Minibinder variants against a bacterial ribonuclease P protein

The starting design was a helical minibinder of 79 residues that laid its second and third helices across the strands and flanking helices of its target, the protein component of bacterial ribonuclease P.

Target sequence: MSKKYHLSKKNDFKRVFKEGKYYRQSFLDLKITENNFEISRFGFIVSLKISKKAVVRNKIRRRLSEIIRLKLPQIKTGFDMVILTQPGINGKSYKETEDALTILLKRANLLK

Starting binder sequence: MTEKERREELKKQLKELMDYARKRLKQKGLSERQKDLLHIIINIGNFLEDLLAEDDDLDFIETAVNEAKRMAEEVKRSE

The predicted pose of the binder on its target:
């Protein structure tokens, strides 16, 4: 996923956590707030409780990022989003992860 | 307060908050809203524990701990 869609600055994460509304679906959580841009930006948080190995956590981040990348045309613009994972993601398939994320986006009214 | 002291205080507050949430989730009498809030506290808490171990941005951590505290207060007021 292109860097322009990345939510990477700590002040942006702070703003989303302070202002944002929370949604939960299965092993995924979402905090969102509006931004003033023509694009949406995405941050992914994978806890050490899921795995102490950075390789494993980065693989989960890449999977989530790829699912979002493929859904970008269907996702509303103008939001900053932080997606948090829970240990229940361990052993989940790509399809299970995609389904949970899709439901989460729909609950947050983030699908066009 | 020193950064070390502030970090230790935030660790203590977070542990107490997460312990409350885990214990409360084992009890009956929770609405779906209350269950969601308690799960949010634990999930945010897991992330913040990682940051406290490796990150020096205590302002962000404190902001997020205060948000989790407000969620716990909402659960208690709804009882």

Binder I44, F47 and F60 gathered around target F17. Along helix 2, binder D36 and H39 met target R24, while binder N43 and D50 hydrogen-bonded to target D29 and the backbone of target L48, respectively. All structures and outcomes here were computed predictions, with no experiment behind them. Each round made replacements in the best design so far, called the template.

1. The first replacement, N43E, changed the helix 2 asparagine that lay against target D29 and hydrogen-bonded to it. The modelled interaction got much weaker, and the variant could not be placed reliably on the target. A longer, negatively charged side chain beside an aspartate probably brought both crowding and repulsion.

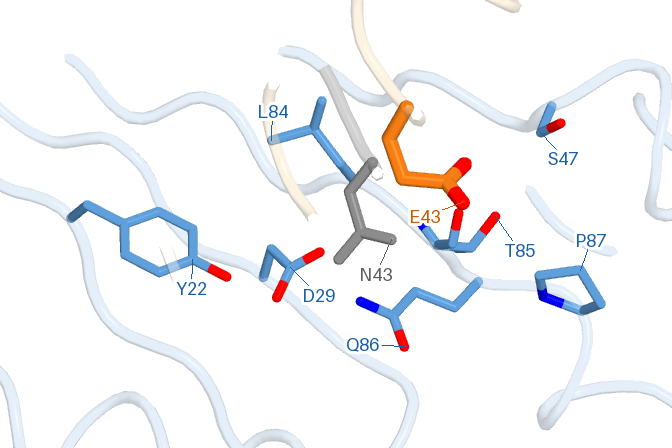
N43E near target D29, T85 and Q86, with the old side chain in gray, the new one in orange and target residues in blue. Throughout, dashed lines are the polar contacts of just the one model drawn; the description keeps to bonds found in a majority of the models.

2. In the loop before helix 3, D57Q removed the charge from a residue resting on target K10. This was predicted to be neutral, and the template was kept. Glutamine touched the same lysine, suggesting that the charge mattered little here.

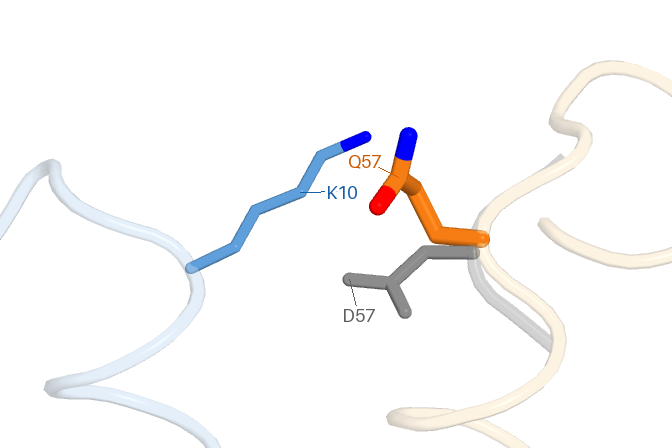
Binder replacement D57Q beside target K10.

3. D50V put valine in place of the helix 2 aspartate that touched target L48 and hydrogen-bonded to its backbone. The variant scored below the template. Its position on the target was uncertain, but a valine side chain cannot form that hydrogen bond, which may explain the loss.

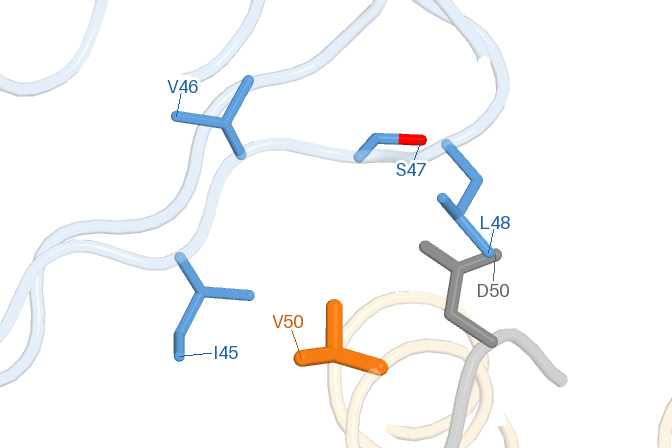
D50V alongside target I45, V46, S47 and L48.

4. N43L exchanged the binder's hydrogen-bonding partner for target D29 for a leucine. The replacement was predicted to be deleterious, and no dependable binding arrangement emerged. Leucine's somewhat bulkier, nonpolar tip may have fitted poorly against the aspartate.

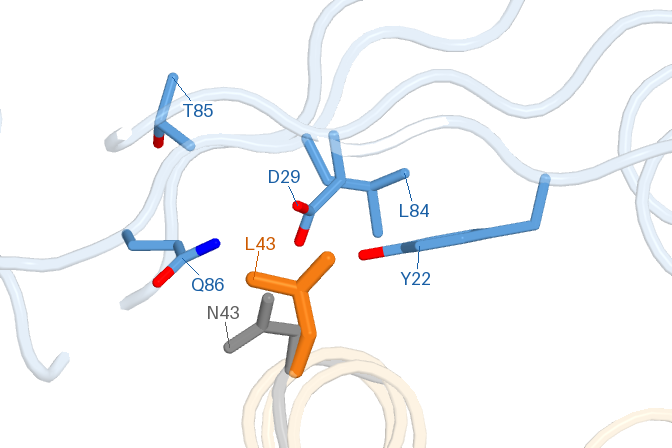
N43L laid onto the earlier design's pose, near target D29, T85 and Q86.

5. N46W placed tryptophan on helix 2, where asparagine had leaned on target K49. The modelled interaction became much stronger, and this variant became the template. The tryptophan kept that contact and reached target P87, probably because its broad ring could cover both the lysine's aliphatic stem and the proline. Binder E49 lost its salt bridge to target K49, but binder I40 gained contacts with target R24 and D29, and binder A64 met target F17.

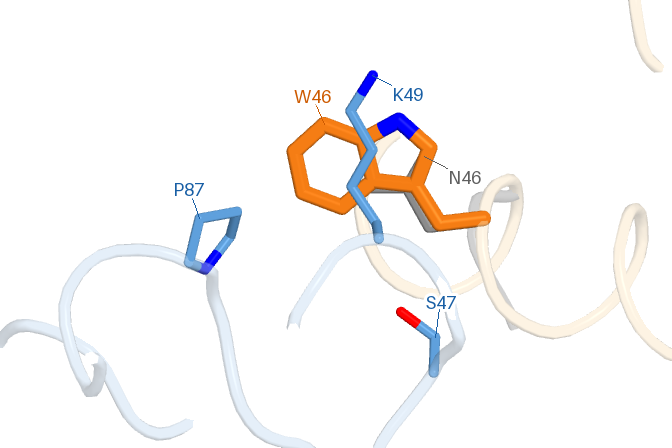
N46W with target S47, K49 and P87.

6. A64V enlarged the helix 3 alanine that now touched target F17. Predicted to be beneficial, it was carried forward. Valine sat against the same ring, presumably filling the space beside it more completely, and binder F60 added a contact with target K10.

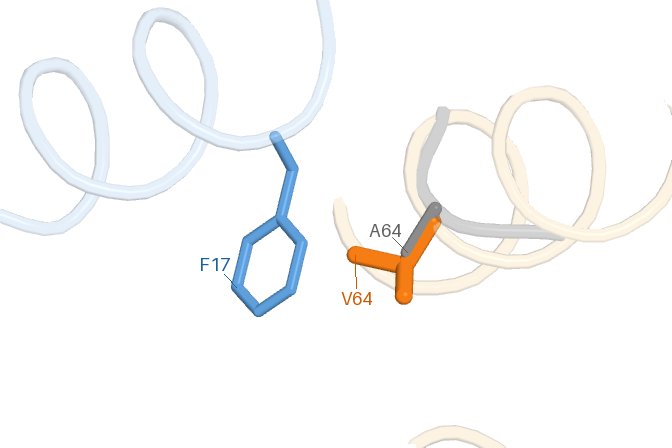
A64V next to target F17.

7. I40G removed the helix 2 side chain that lay against target Y22, R24 and D29. The variant scored above the template and took its place. Glycine only grazed Y22 and D29, but binder D36 gained a backbone hydrogen bond to target Y22 and recovered its salt bridge with R24. Although glycine usually costs helix stability, here it may have let the helix settle closer to the target's strand.

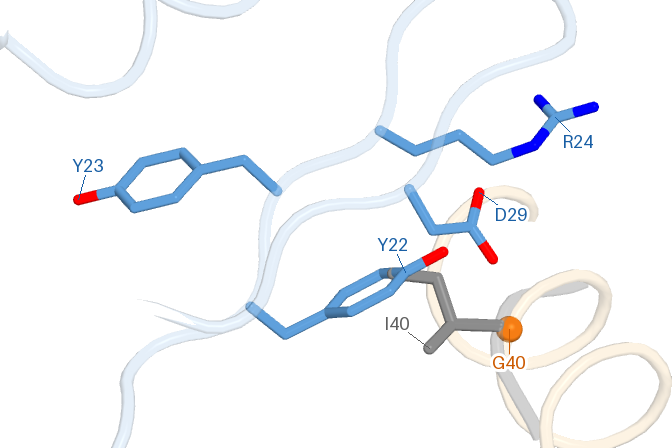
I40G facing target Y22, Y23, R24 and D29.

8. L48I changed the binder's own L48, a helix 2 residue with no consistent target contact. The replacement was predicted to be harmless but was not adopted. Isoleucine also stayed off the interface, which probably explains the indifference.

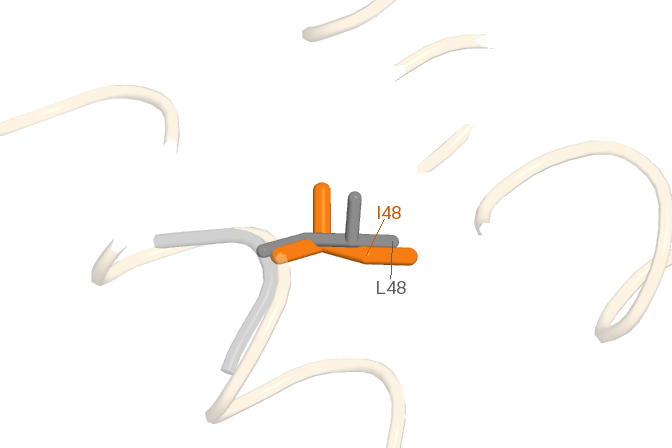
Binder replacement L48I, with no target residue near enough to be drawn.

9. This round combined R33W, H39E and E67F. Binder R33 had hydrogen-bonded to the backbone of target Y22, H39 had rested on target R24, and E67 in helix 3 had touched target F17 and formed a salt bridge with K31. The combination scored far below the template. Binder W33 made no lasting contact, although E39 paired with target R24 and F67 lay against target F17, Y22 and K31. Some contacts appeared elsewhere, but binder D36 and N43 lost their backbone hydrogen bonds with target Y22 and T85. The lost polar contacts may have outweighed the gains, though no single replacement could be blamed.

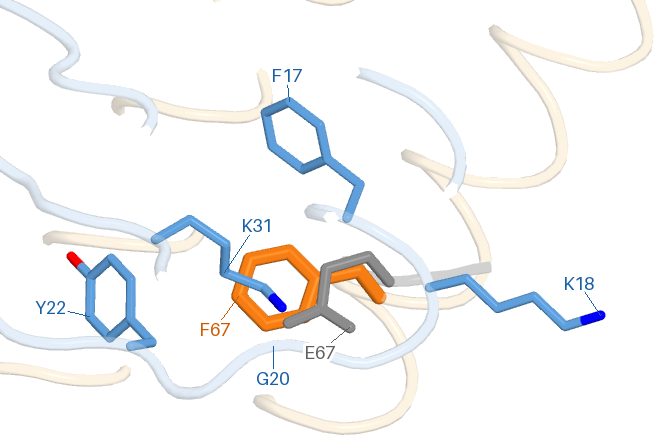
E67F among target F17, K18, Y22 and K31.

10. N43Y introduced an aromatic ring where the binder's asparagine, by this stage, hydrogen-bonded to target D29 and the T85 backbone and touched Q86. It was predicted to be strongly harmful. Tyrosine lay against target Q86 and P87 and made neither hydrogen bond, as though it were too large for the asparagine's niche.

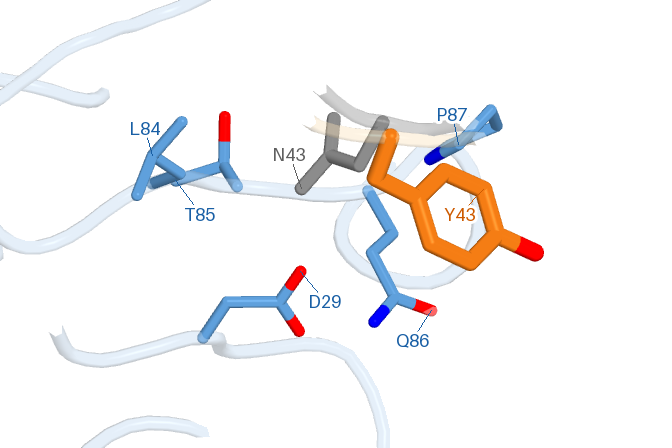
N43Y with target D29, T85, Q86 and P87.

11. F47Y added a hydroxyl to the helix 2 ring that contacted target F17 and I45. The modelled interaction was essentially unchanged, so phenylalanine stayed. Tyrosine kept both neighbours, implying that the ring did the work.

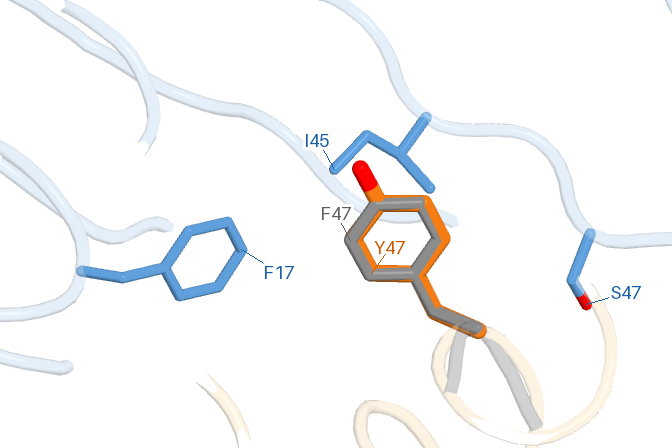
F47Y near target F17, I45 and S47.

12. On helix 3, M71I replaced a methionine that reached target Y22. The modelled interaction weakened. Isoleucine had no stable contact with the target, and binder I44 also lost touch with target F17. The shorter, branched side chain probably could not span the gap to the tyrosine.

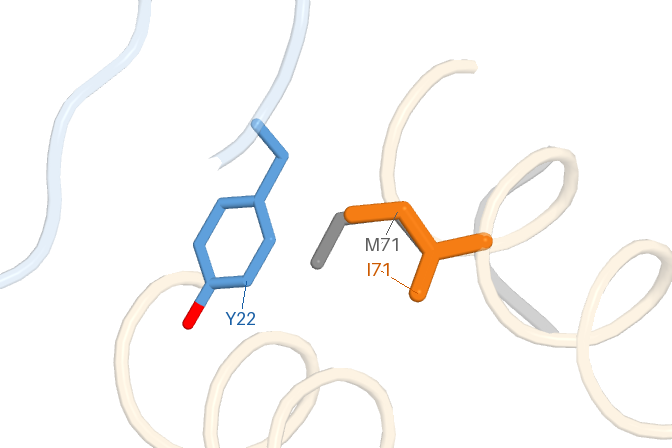
M71I and target Y22.

13. N43V put a small, branched side chain at the binder position that engaged target D29, T85 and Q86. It scored about level with the template, which was retained. Valine touched D29 and Q86 without the asparagine's hydrogen bonds, while binder G40 gained a backbone hydrogen bond to target Y22. Compactness therefore seemed to matter more than polarity here, although glutamate and leucine had been tried on an earlier template.

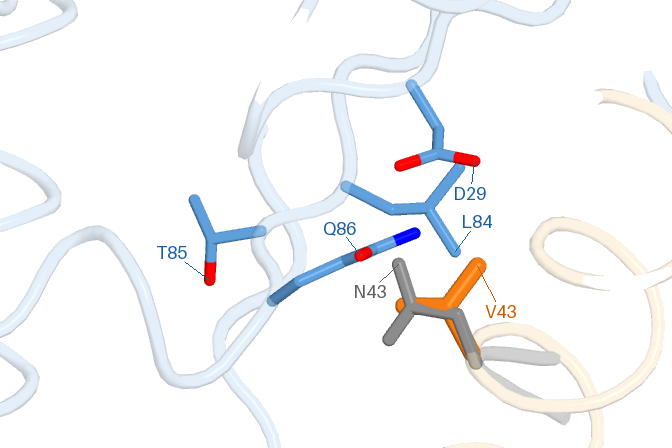
N43V beside target D29, L84, T85 and Q86.

14. L14A, E54A and E67S came together. Binder L14 in helix 1 and E54 in helix 2 had no regular target partner, whereas E67 touched target F17 and paired with K31. The set was predicted to be helpful, and all three entered the template. Neither alanine engaged the target, but serine hydrogen-bonded to K31 and the F17 backbone. Binder R70 bonded to that backbone too, T63 touched the same residue, and G40 made a backbone hydrogen bond to target Y22. The smaller serine may have allowed a closer approach, but its contribution was not isolated.

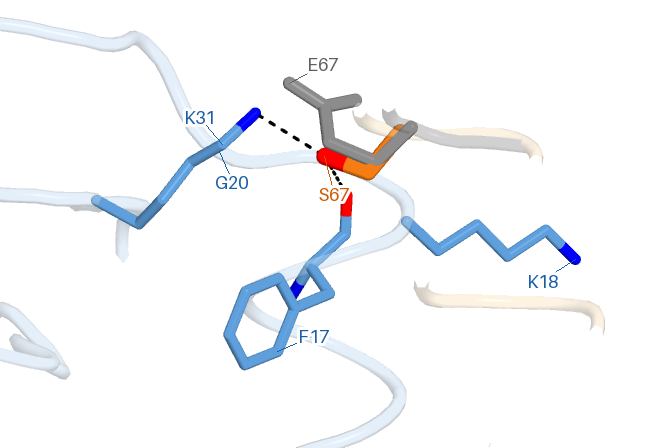
E67S with target F17, K18, G20 and K31.

15. V64I extended by one carbon the binder valine resting on target F17. The predicted effect was neutral, and valine remained. Isoleucine still met F17 while binder T63 lost its contact there, so the added bulk may simply have traded one contact for another.

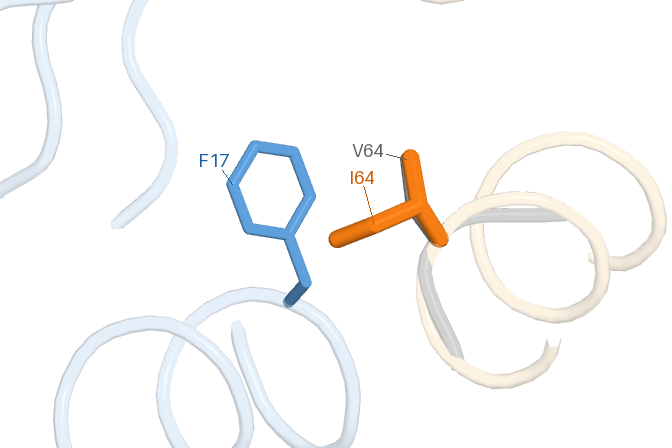
V64I against target F17.

16. N43W, D57P and F60D were made at once. Binder N43 had bonded to target D29 and T85, D57 had only brushed target K10, and F60 in helix 3 had spread over target K10, F13, K14 and F17. The modelled interaction got far weaker. Tryptophan contacted target I45 and L84 through Q86, keeping the T85 bond but losing the one to D29, and proline remained peripheral. Binder D60 formed salt bridges with target K10 and K14 but left both phenylalanines. Crowding at position 43 and lost aromatic packing at 60 were plausible causes, though the three effects could not be separated.

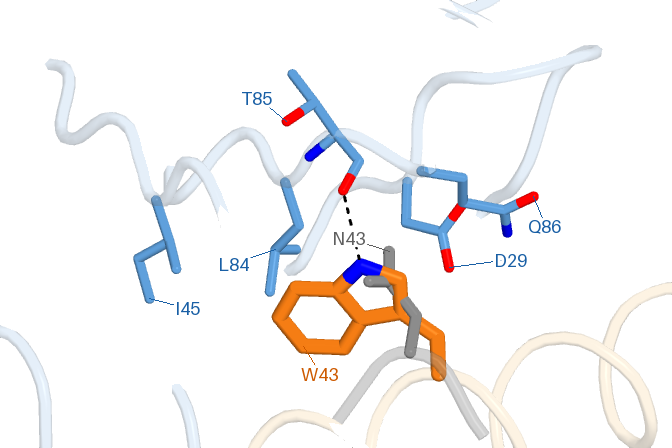
N43W among target D29, I45, L84, T85 and Q86.

17. V64L replaced the binder valine beside target F17 with leucine. The variant scored much like the template and was not taken up. Leucine held the contact while binder F47 lost its own with F17, suggesting limited room around that ring.

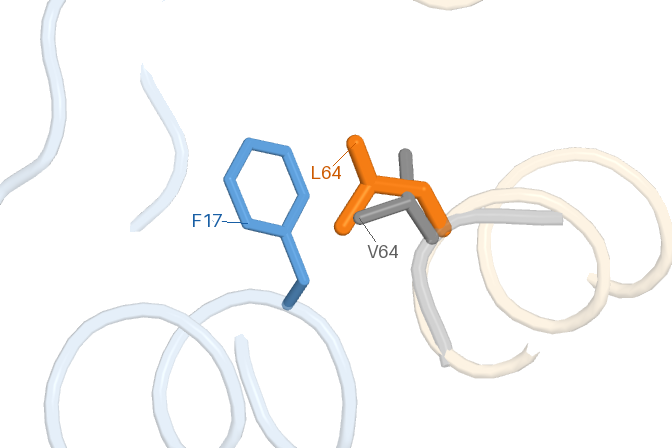
V64L beside target F17.

The best design was the template from round 14, carrying L14A, I40G, N46W, E54A, A64V and E67S. It scored far above the start, and its interface was predicted with confidence.

Final binder sequence: MTEKERREELKKQAKELMDYARKRLKQKGLSERQKDLLHGIINIGWFLEDLLAADDDLDFIETVVNSAKRMAEEVKRSE

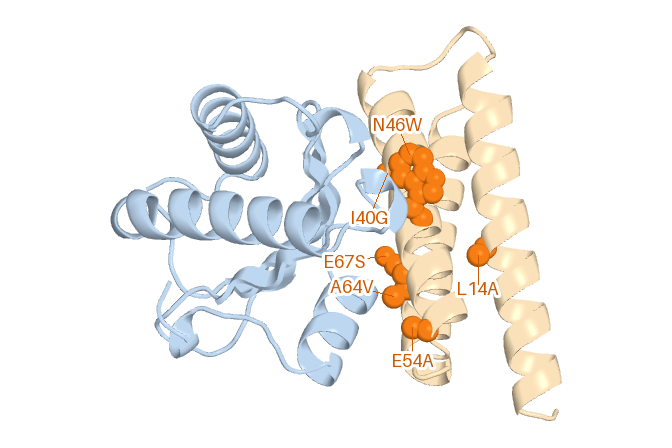
The final complex, with the target in pale blue, the binder in pale orange and the side chains that differ from the start as orange spheres.

Overall, the predictions favored a hydrophobic cluster around target F17, built from binder I44, F60, an aromatic ring at 47 and valine at 64, where isoleucine or leucine added nothing. They also favored tryptophan at 46 over target K49 and P87, and methionine's reach from 71 to target Y22.

Near the target's strands, they preferred small binder residues: glycine at 40, asparagine or valine at 43 and, less certainly, serine at 67. Hydrogen bonds involving the backbone, made by binder R33, D36, G40, D50 and R70, rounded out the modelled interface. The predictions argued against long or bulky side chains at 43 and against valine at 50. New salt bridges to this positively charged surface did not rescue variants that also gave up backbone hydrogen bonds and hydrophobic packing.